# Mutating an antibody Fv against a TipAS domain protein

The target is the TipAS antibiotic-recognition domain-containing protein from Gemmatimonadota.

Target sequence: MSRQRTRGPAAPATPSAFDQARDELFQHVISCGVIGSEPEHQQEWFDETMKYFAERYHELGSRQLAELRVLGERFAAPTKRPEPATA

Starting antibody Fv (H: heavy chain, L: light chain, each numbered sequentially): VH: EVQLLESGGGLVQPGGSLRLSCAVSGISISTAGFNWVRQAPGKGLEWIGIIYKNGNTNYATWAKGRFTISRDNSKNTVYLQMNSLRAEDTAVYYCARGLPVPPEFSVLRLWGQGTLVTVSS VL: DIQMTQSPSSVSASVGDRVTITCQSSPSISSDYLSWYQQKPGKAPKLLIYEASILKSGVPSRFSGSGSGTDFTLTISSLQPEDFATYYCGGADEDTSSFTFGGGTKVEIK

Every structure and every outcome described here was computed, not measured in a laboratory.

## Trial 1: L:isoleucine 54 to phenylalanine, L:leucine 55 to alanine

Both mutations fell in the second light-chain loop, CDR-L2. In the baseline, which here was the starting design, L:Ile54 lay against target Glu55 and Arg56, while its neighbour L:Leu55 only grazed Glu55. The double mutant ranked worse, so the baseline was kept. Neither new side chain could be placed reliably in the model, so the contacts do not explain the result. One possible inference is that the bulkier phenylalanine ring fitted less well where isoleucine had sat, but the two changes were never separated.

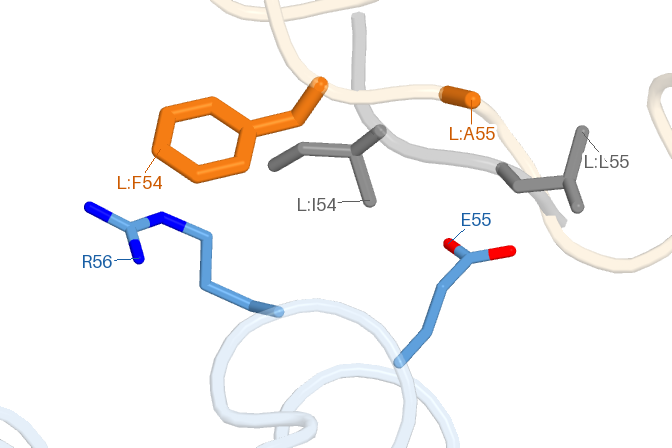
L:Ile54 to phenylalanine and L:Leu55 to alanine near target Glu55 and Arg56, with old side chains in gray, new ones in orange and target residues in blue. The close-ups each come from a single predicted structure, whose polar contacts are dashed; only those that persist from model to model count as bonds in the text.

## Trial 2: H:serine 28 to isoleucine, H:proline 100 to glutamate

H:Ser28, in CDR-H1, made a hydrogen bond to target Glu44 through its backbone. H:Pro100, in CDR-H3, made a backbone hydrogen bond to target Trp45 and rested its ring on Glu48 and Thr49. Together, the mutations were predicted to diminish binding by a large margin, and the baseline stayed as it was. No dependable position emerged for either new residue. A likely contributor is charge: glutamate at 100 would bring a negative group towards the negative Glu48. How much the isoleucine added cannot be told.

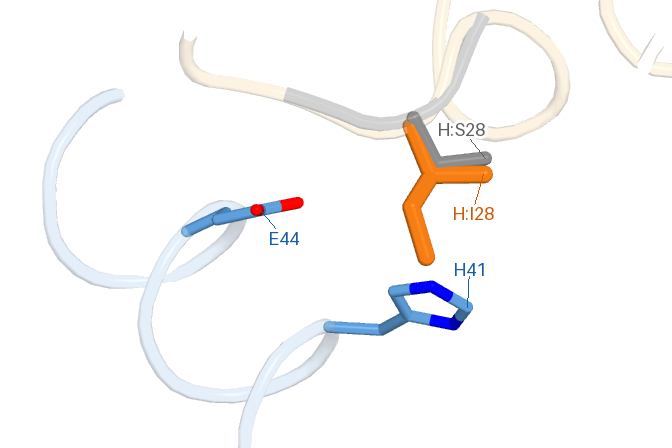
H:Ser28 to isoleucine near target His41 and Glu44, with the variant laid onto the earlier design's pose.

## Trial 3: H:arginine 109 to lysine, L:isoleucine 54 to proline

H:Arg109, near the end of CDR-H3, packed against target Tyr52 and formed a salt bridge with Glu55. L:Ile54 again covered Glu55 and Arg56. This pair ranked far worse than the baseline, which was retained. The model gave no trustworthy placement for either replacement. Lysine carries the same positive charge as arginine, so loss of charge at 109 is not an adequate explanation, and the contacts do not say which mutation did the harm.

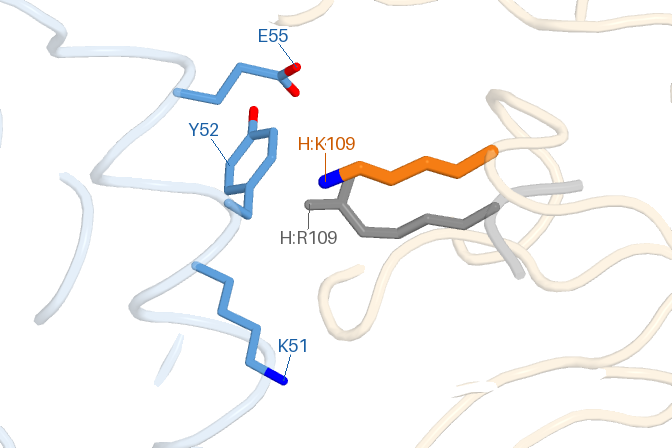
H:Arg109 to lysine near target Lys51, Tyr52 and Glu55.

## Trial 4: H:proline 100 to serine, H:arginine 109 to tyrosine

Two CDR-H3 positions changed again. H:Pro100 still offered its backbone hydrogen bond to target Trp45 and its contact with Glu48 and Thr49, and H:Arg109 its salt bridge with Glu55 and its packing on Tyr52. The combination ranked far better and became the new baseline. H:Ser100 kept the backbone bond to Trp45 and gained a hydrogen bond to Thr49. H:Tyr109 replaced the salt bridge with a hydrogen bond to Glu55, and lay against that residue too. Elsewhere, H:Val101 lost its contact with target Cys32. Tyrosine may suit the site because it offers both an aromatic ring and a polar hydroxyl, though this trial alone could not assign the gain.

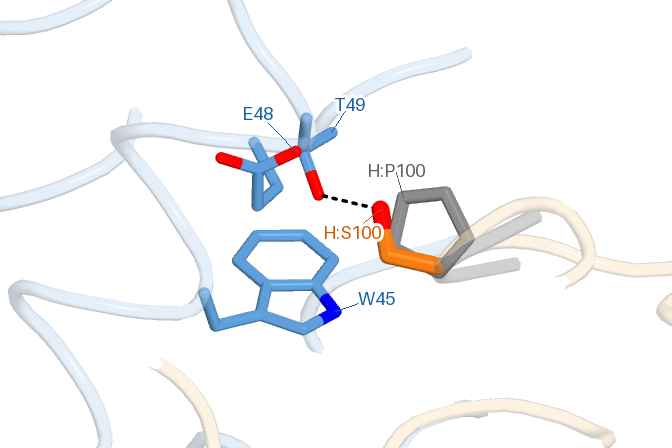
H:Pro100 to serine near target Trp45, Glu48 and Thr49.

## Trial 5: H:serine 100 to proline

This single mutation restored the original residue at 100 while leaving H:Tyr109 in place. The serine had been holding target Trp45 through its backbone and Thr49 through a hydrogen bond. With proline back, the design was predicted to boost binding further, and it became the baseline. The bond to Trp45 persisted, the one to Thr49 disappeared, and the ring once more covered Glu48 and Thr49. L:Lys56 also came to rest on Glu55. The likely inference is that proline's nonpolar surface was worth more here than serine's extra hydrogen bond. Because this design differed from the starting one only at H:109, the comparison also credits tyrosine there with a predicted gain of its own.

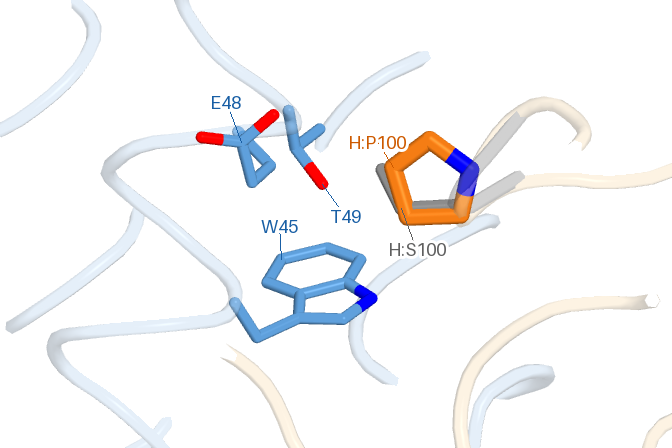
H:Ser100 to proline near target Trp45, Glu48 and Thr49.

## Trial 6: H:serine 30 to threonine, H:threonine 31 to isoleucine

Both residues sit in CDR-H1. H:Ser30 had no lasting contact with the target, whereas H:Thr31 lay against His41. The double mutant ranked better and was carried forward as the baseline. H:Ile31 now reached across His41, Glu44 and Trp45, while H:Thr30 came only lightly near His41; L:Lys56 gave up its contact with Glu55. The wider contact suggests that the larger, nonpolar isoleucine did most of the work, but the two mutations were not tested apart.

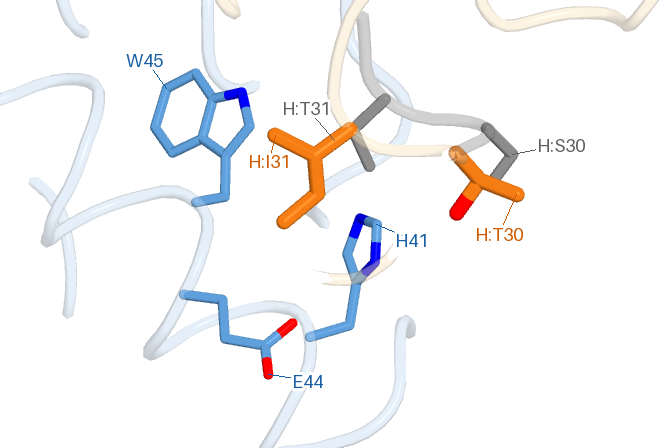
H:Thr31 to isoleucine and H:Ser30 to threonine near target His41, Glu44 and Trp45.

## Trial 7: L:leucine 55 to valine, L:serine 57 to asparagine

Back in CDR-L2, L:Leu55 made only slight contact with target Glu55. L:Ser57 was more engaged with that same residue, through a backbone hydrogen bond, a second hydrogen bond and packing. Predicted binding was essentially unchanged, and the baseline was not replaced. L:Val55 still only brushed Glu55. L:Asn57 kept the backbone bond and the packing but not the second hydrogen bond, which suggests that the retained contacts were enough.

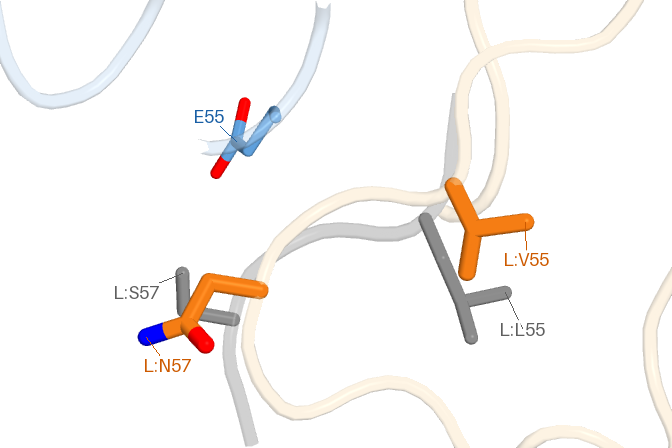
L:Ser57 to asparagine and L:Leu55 to valine near target Glu55.

## Trial 8: L:serine 98 to threonine

L:Ser98 belongs to CDR-L3 and had no steady contact with the target. The mutation left the ranking about level, and the baseline stood. L:Thr98 made no steady contact either. A small polar residue had replaced another away from the interface, so little effect would be expected.

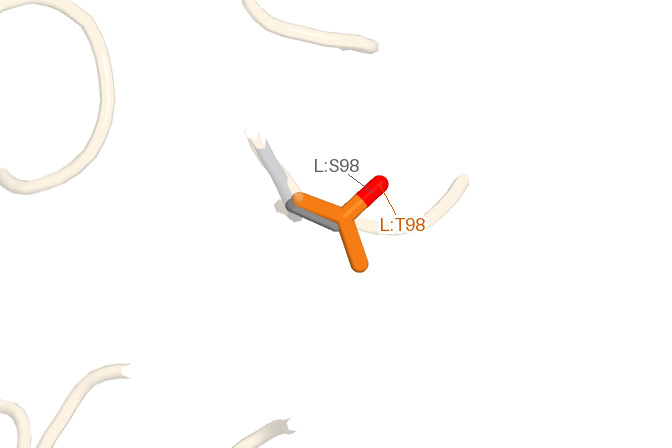
L:Ser98 to threonine, with no target residue close enough to be drawn.

## Trial 9: H:leucine 99 to isoleucine, L:glutamate 51 to phenylalanine

H:Leu99, in CDR-H3, packed on target Tyr52. L:Glu51, in CDR-L2, made a hydrogen bond to the same tyrosine and a salt bridge with Arg56. The pair was predicted to diminish binding severely, so the baseline remained. Neither new residue had a reliable modelled position. Phenylalanine has no charge with which to pair with Arg56, a probable part of the loss, but a contribution from H:Ile99 cannot be excluded.

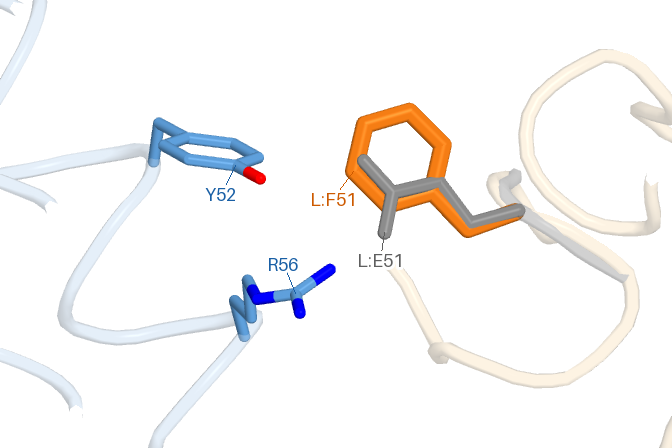
L:Glu51 to phenylalanine near target Tyr52 and Arg56, with the variant laid onto the earlier design's pose.

## Trial 10: H:serine 28 to threonine, H:tyrosine 109 to tryptophan

H:Ser28 supplied its backbone hydrogen bond to target Glu44, and H:Tyr109 bonded to and packed on Glu55. The double mutant ranked far worse and was not carried forward. H:Thr28 kept the backbone bond and added another hydrogen bond to Glu44. H:Trp109 lay against Tyr52 and Glu55 but had no hydrogen bond to Glu55. L:Tyr50 lost its contacts with those two target residues and shifted to Arg56, where L:Glu51 also packed; H:Ile31 gained contact with Glu48. Tryptophan's greater bulk may have disturbed this neighbourhood, though the mutations were made together.

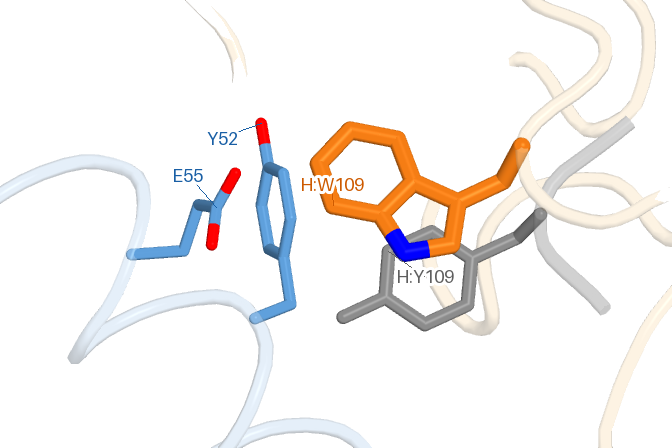
H:Tyr109 to tryptophan near target Tyr52 and Glu55.

## Trial 11: L:glutamate 51 to aspartate

L:Glu51 held target Tyr52 by a hydrogen bond and Arg56 by a salt bridge. Shortening it by one carbon made no real difference to the ranking, and the baseline was left in place. L:Asp51 lost the bond to Tyr52 but formed salt bridges with both Arg3 and Arg56. H:Pro102, through its backbone, and H:Ser106 made new hydrogen bonds to Arg3, and H:Pro103 packed on it. The preserved negative charge probably explains why the change was tolerated.

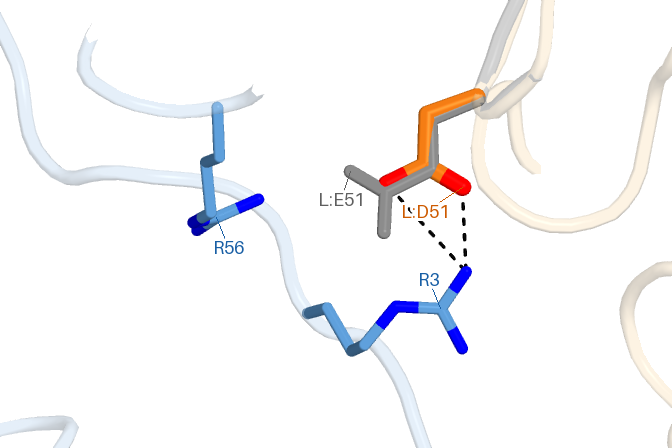
L:Glu51 to aspartate near target Arg3 and Arg56, with the old binder laid onto the new pose.

## Trial 12: H:tyrosine 109 to histidine, L:lysine 56 to leucine

H:Tyr109 was bonded to and packed on target Glu55, which L:Lys56 touched only faintly. Together the mutations ranked far worse, leaving the baseline in force. H:His109 retained just a marginal contact with Glu55, as did L:Leu56. Histidine is aromatic but smaller than tyrosine, and the lost hydrogen bond and packing probably mattered; the removal of lysine's positive charge near Glu55 may also have counted.

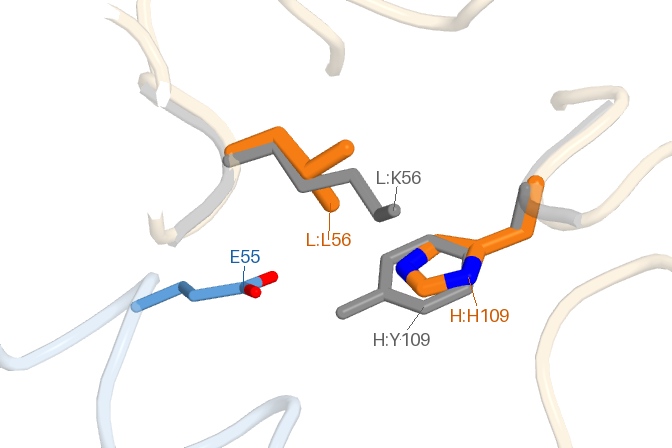
H:Tyr109 to histidine and L:Lys56 to leucine near target Glu55.

## Trial 13: H:lysine 53 to asparagine, H:arginine 97 to lysine

H:Lys53, in CDR-H2, made a faint contact with target Cys32. H:Arg97, in CDR-H3, formed a salt bridge with Glu48. The pair was predicted to diminish binding, and the baseline held. H:Asn53 touched Cys32 as lightly as before, and H:Lys97 kept the salt bridge while also packing on Glu48, where H:Ile31 joined it. L:Ile54 and L:Ser57, however, stopped packing on Glu55. Since the positive charge at 97 survived, the local contacts do not clearly account for the drop.

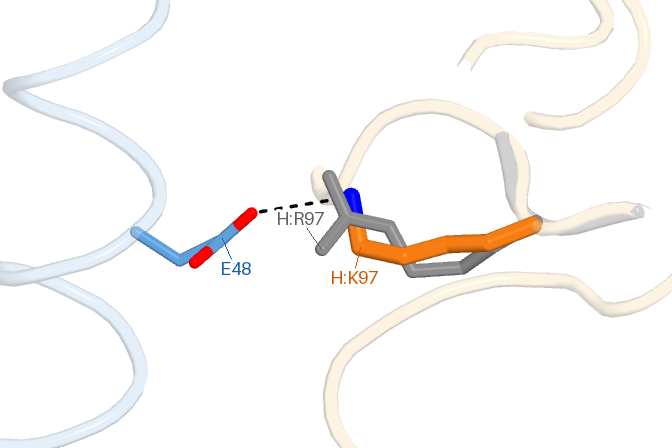
H:Arg97 to lysine near target Glu48, with the old binder laid onto the new pose.

## Trial 14: L:tyrosine 50 to phenylalanine, L:serine 57 to glycine

L:Tyr50, a framework residue beside CDR-L2, packed on target Tyr52 and Glu55 and made a hydrogen bond to Glu55. L:Ser57 held Glu55 by its backbone, a further hydrogen bond and packing. The ranking barely moved, and the baseline was unchanged. L:Phe50 kept the packing without the hydrogen bond, and L:Gly57 kept only the backbone bond. The aromatic ring and that backbone bond may therefore suffice here, unless two opposing effects cancelled.

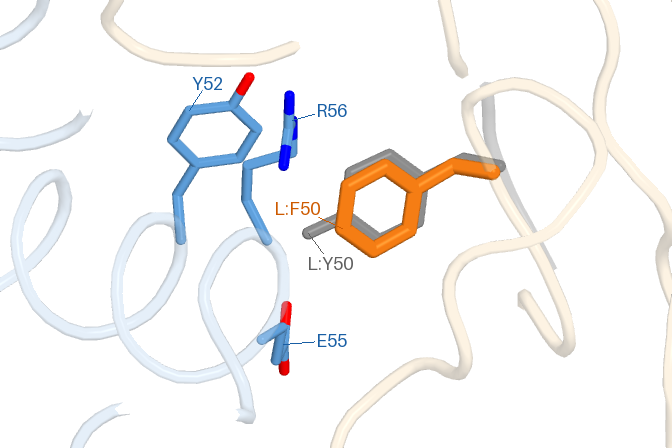
L:Tyr50 to phenylalanine near target Tyr52, Glu55 and Arg56.

## Trial 15: H:valine 101 to serine, L:leucine 55 to histidine

H:Val101, in CDR-H3, packed on target His28, Thr49 and Tyr52, while L:Leu55 skimmed Glu55. This double mutant ranked far worse and did not displace the baseline. H:Ser101 touched only His28, and L:His55 made the same slight contact as leucine had. Serine is smaller and more polar than valine, so lost nonpolar packing is the likelier cause, though histidine's share is unknown.

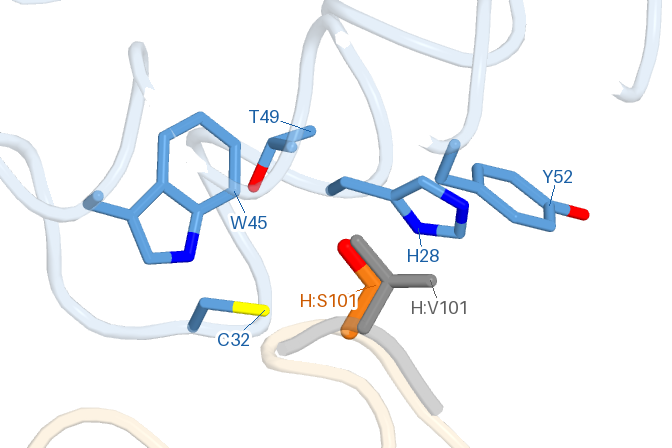
H:Val101 to serine near target His28, Cys32, Trp45, Thr49 and Tyr52.

## The final design

The overall best was the design from trial 6. It differed from the starting Fv by H:Ser30 to threonine, H:Thr31 to isoleucine and H:Arg109 to tyrosine, and ranked far better than it.

Final sequence: VH: EVQLLESGGGLVQPGGSLRLSCAVSGISITIAGFNWVRQAPGKGLEWIGIIYKNGNTNYATWAKGRFTISRDNSKNTVYLQMNSLRAEDTAVYYCARGLPVPPEFSVLYLWGQGTLVTVSS VL: DIQMTQSPSSVSASVGDRVTITCQSSPSISSDYLSWYQQKPGKAPKLLIYEASILKSGVPSRFSGSGSGTDFTLTISSLQPEDFATYYCGGADEDTSSFTFGGGTKVEIK

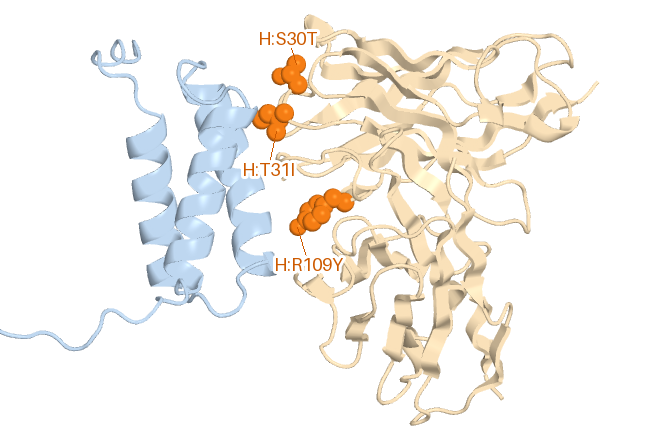
The whole final complex, with the target in pale blue, the binder in pale orange and the side chains that differ from the start shown as orange spheres.

## What this target wants from a binder

The predictions favored a heavy chain that covers the target's helices with nonpolar side chains and meets its acidic residues with polar or positive ones. At H:109, tyrosine was clearly preferred to arginine; lysine, tryptophan and histidine all appeared in poorly ranked pairs. At H:100, proline outranked serine in a direct comparison, and glutamate is best avoided beside Glu48. Isoleucine at H:31 is favored for its reach over His41, Glu44 and Trp45, though it arrived with H:Thr30. Valine at H:101 and leucine at H:99 look worth keeping, with the caution that their replacements were tested only in pairs.

On the light chain, position 51 appears to need a negative charge to face Arg56: aspartate served about as well as glutamate, while phenylalanine came in a failing pair. An aromatic residue suits L:50, with or without the hydroxyl. L:57 tolerated asparagine and glycine, both of which kept the backbone bond to Glu55. L:Ile54 is prudent to retain, since both pairs that changed it ranked worse. H:Arg97 faces Glu48 and is also safer left alone, although its one substitution was not isolated. What the predictions advise against, overall, is adding negative charge near Glu48, trimming the nonpolar contacts of CDR-H3, or crowding the area around Glu55.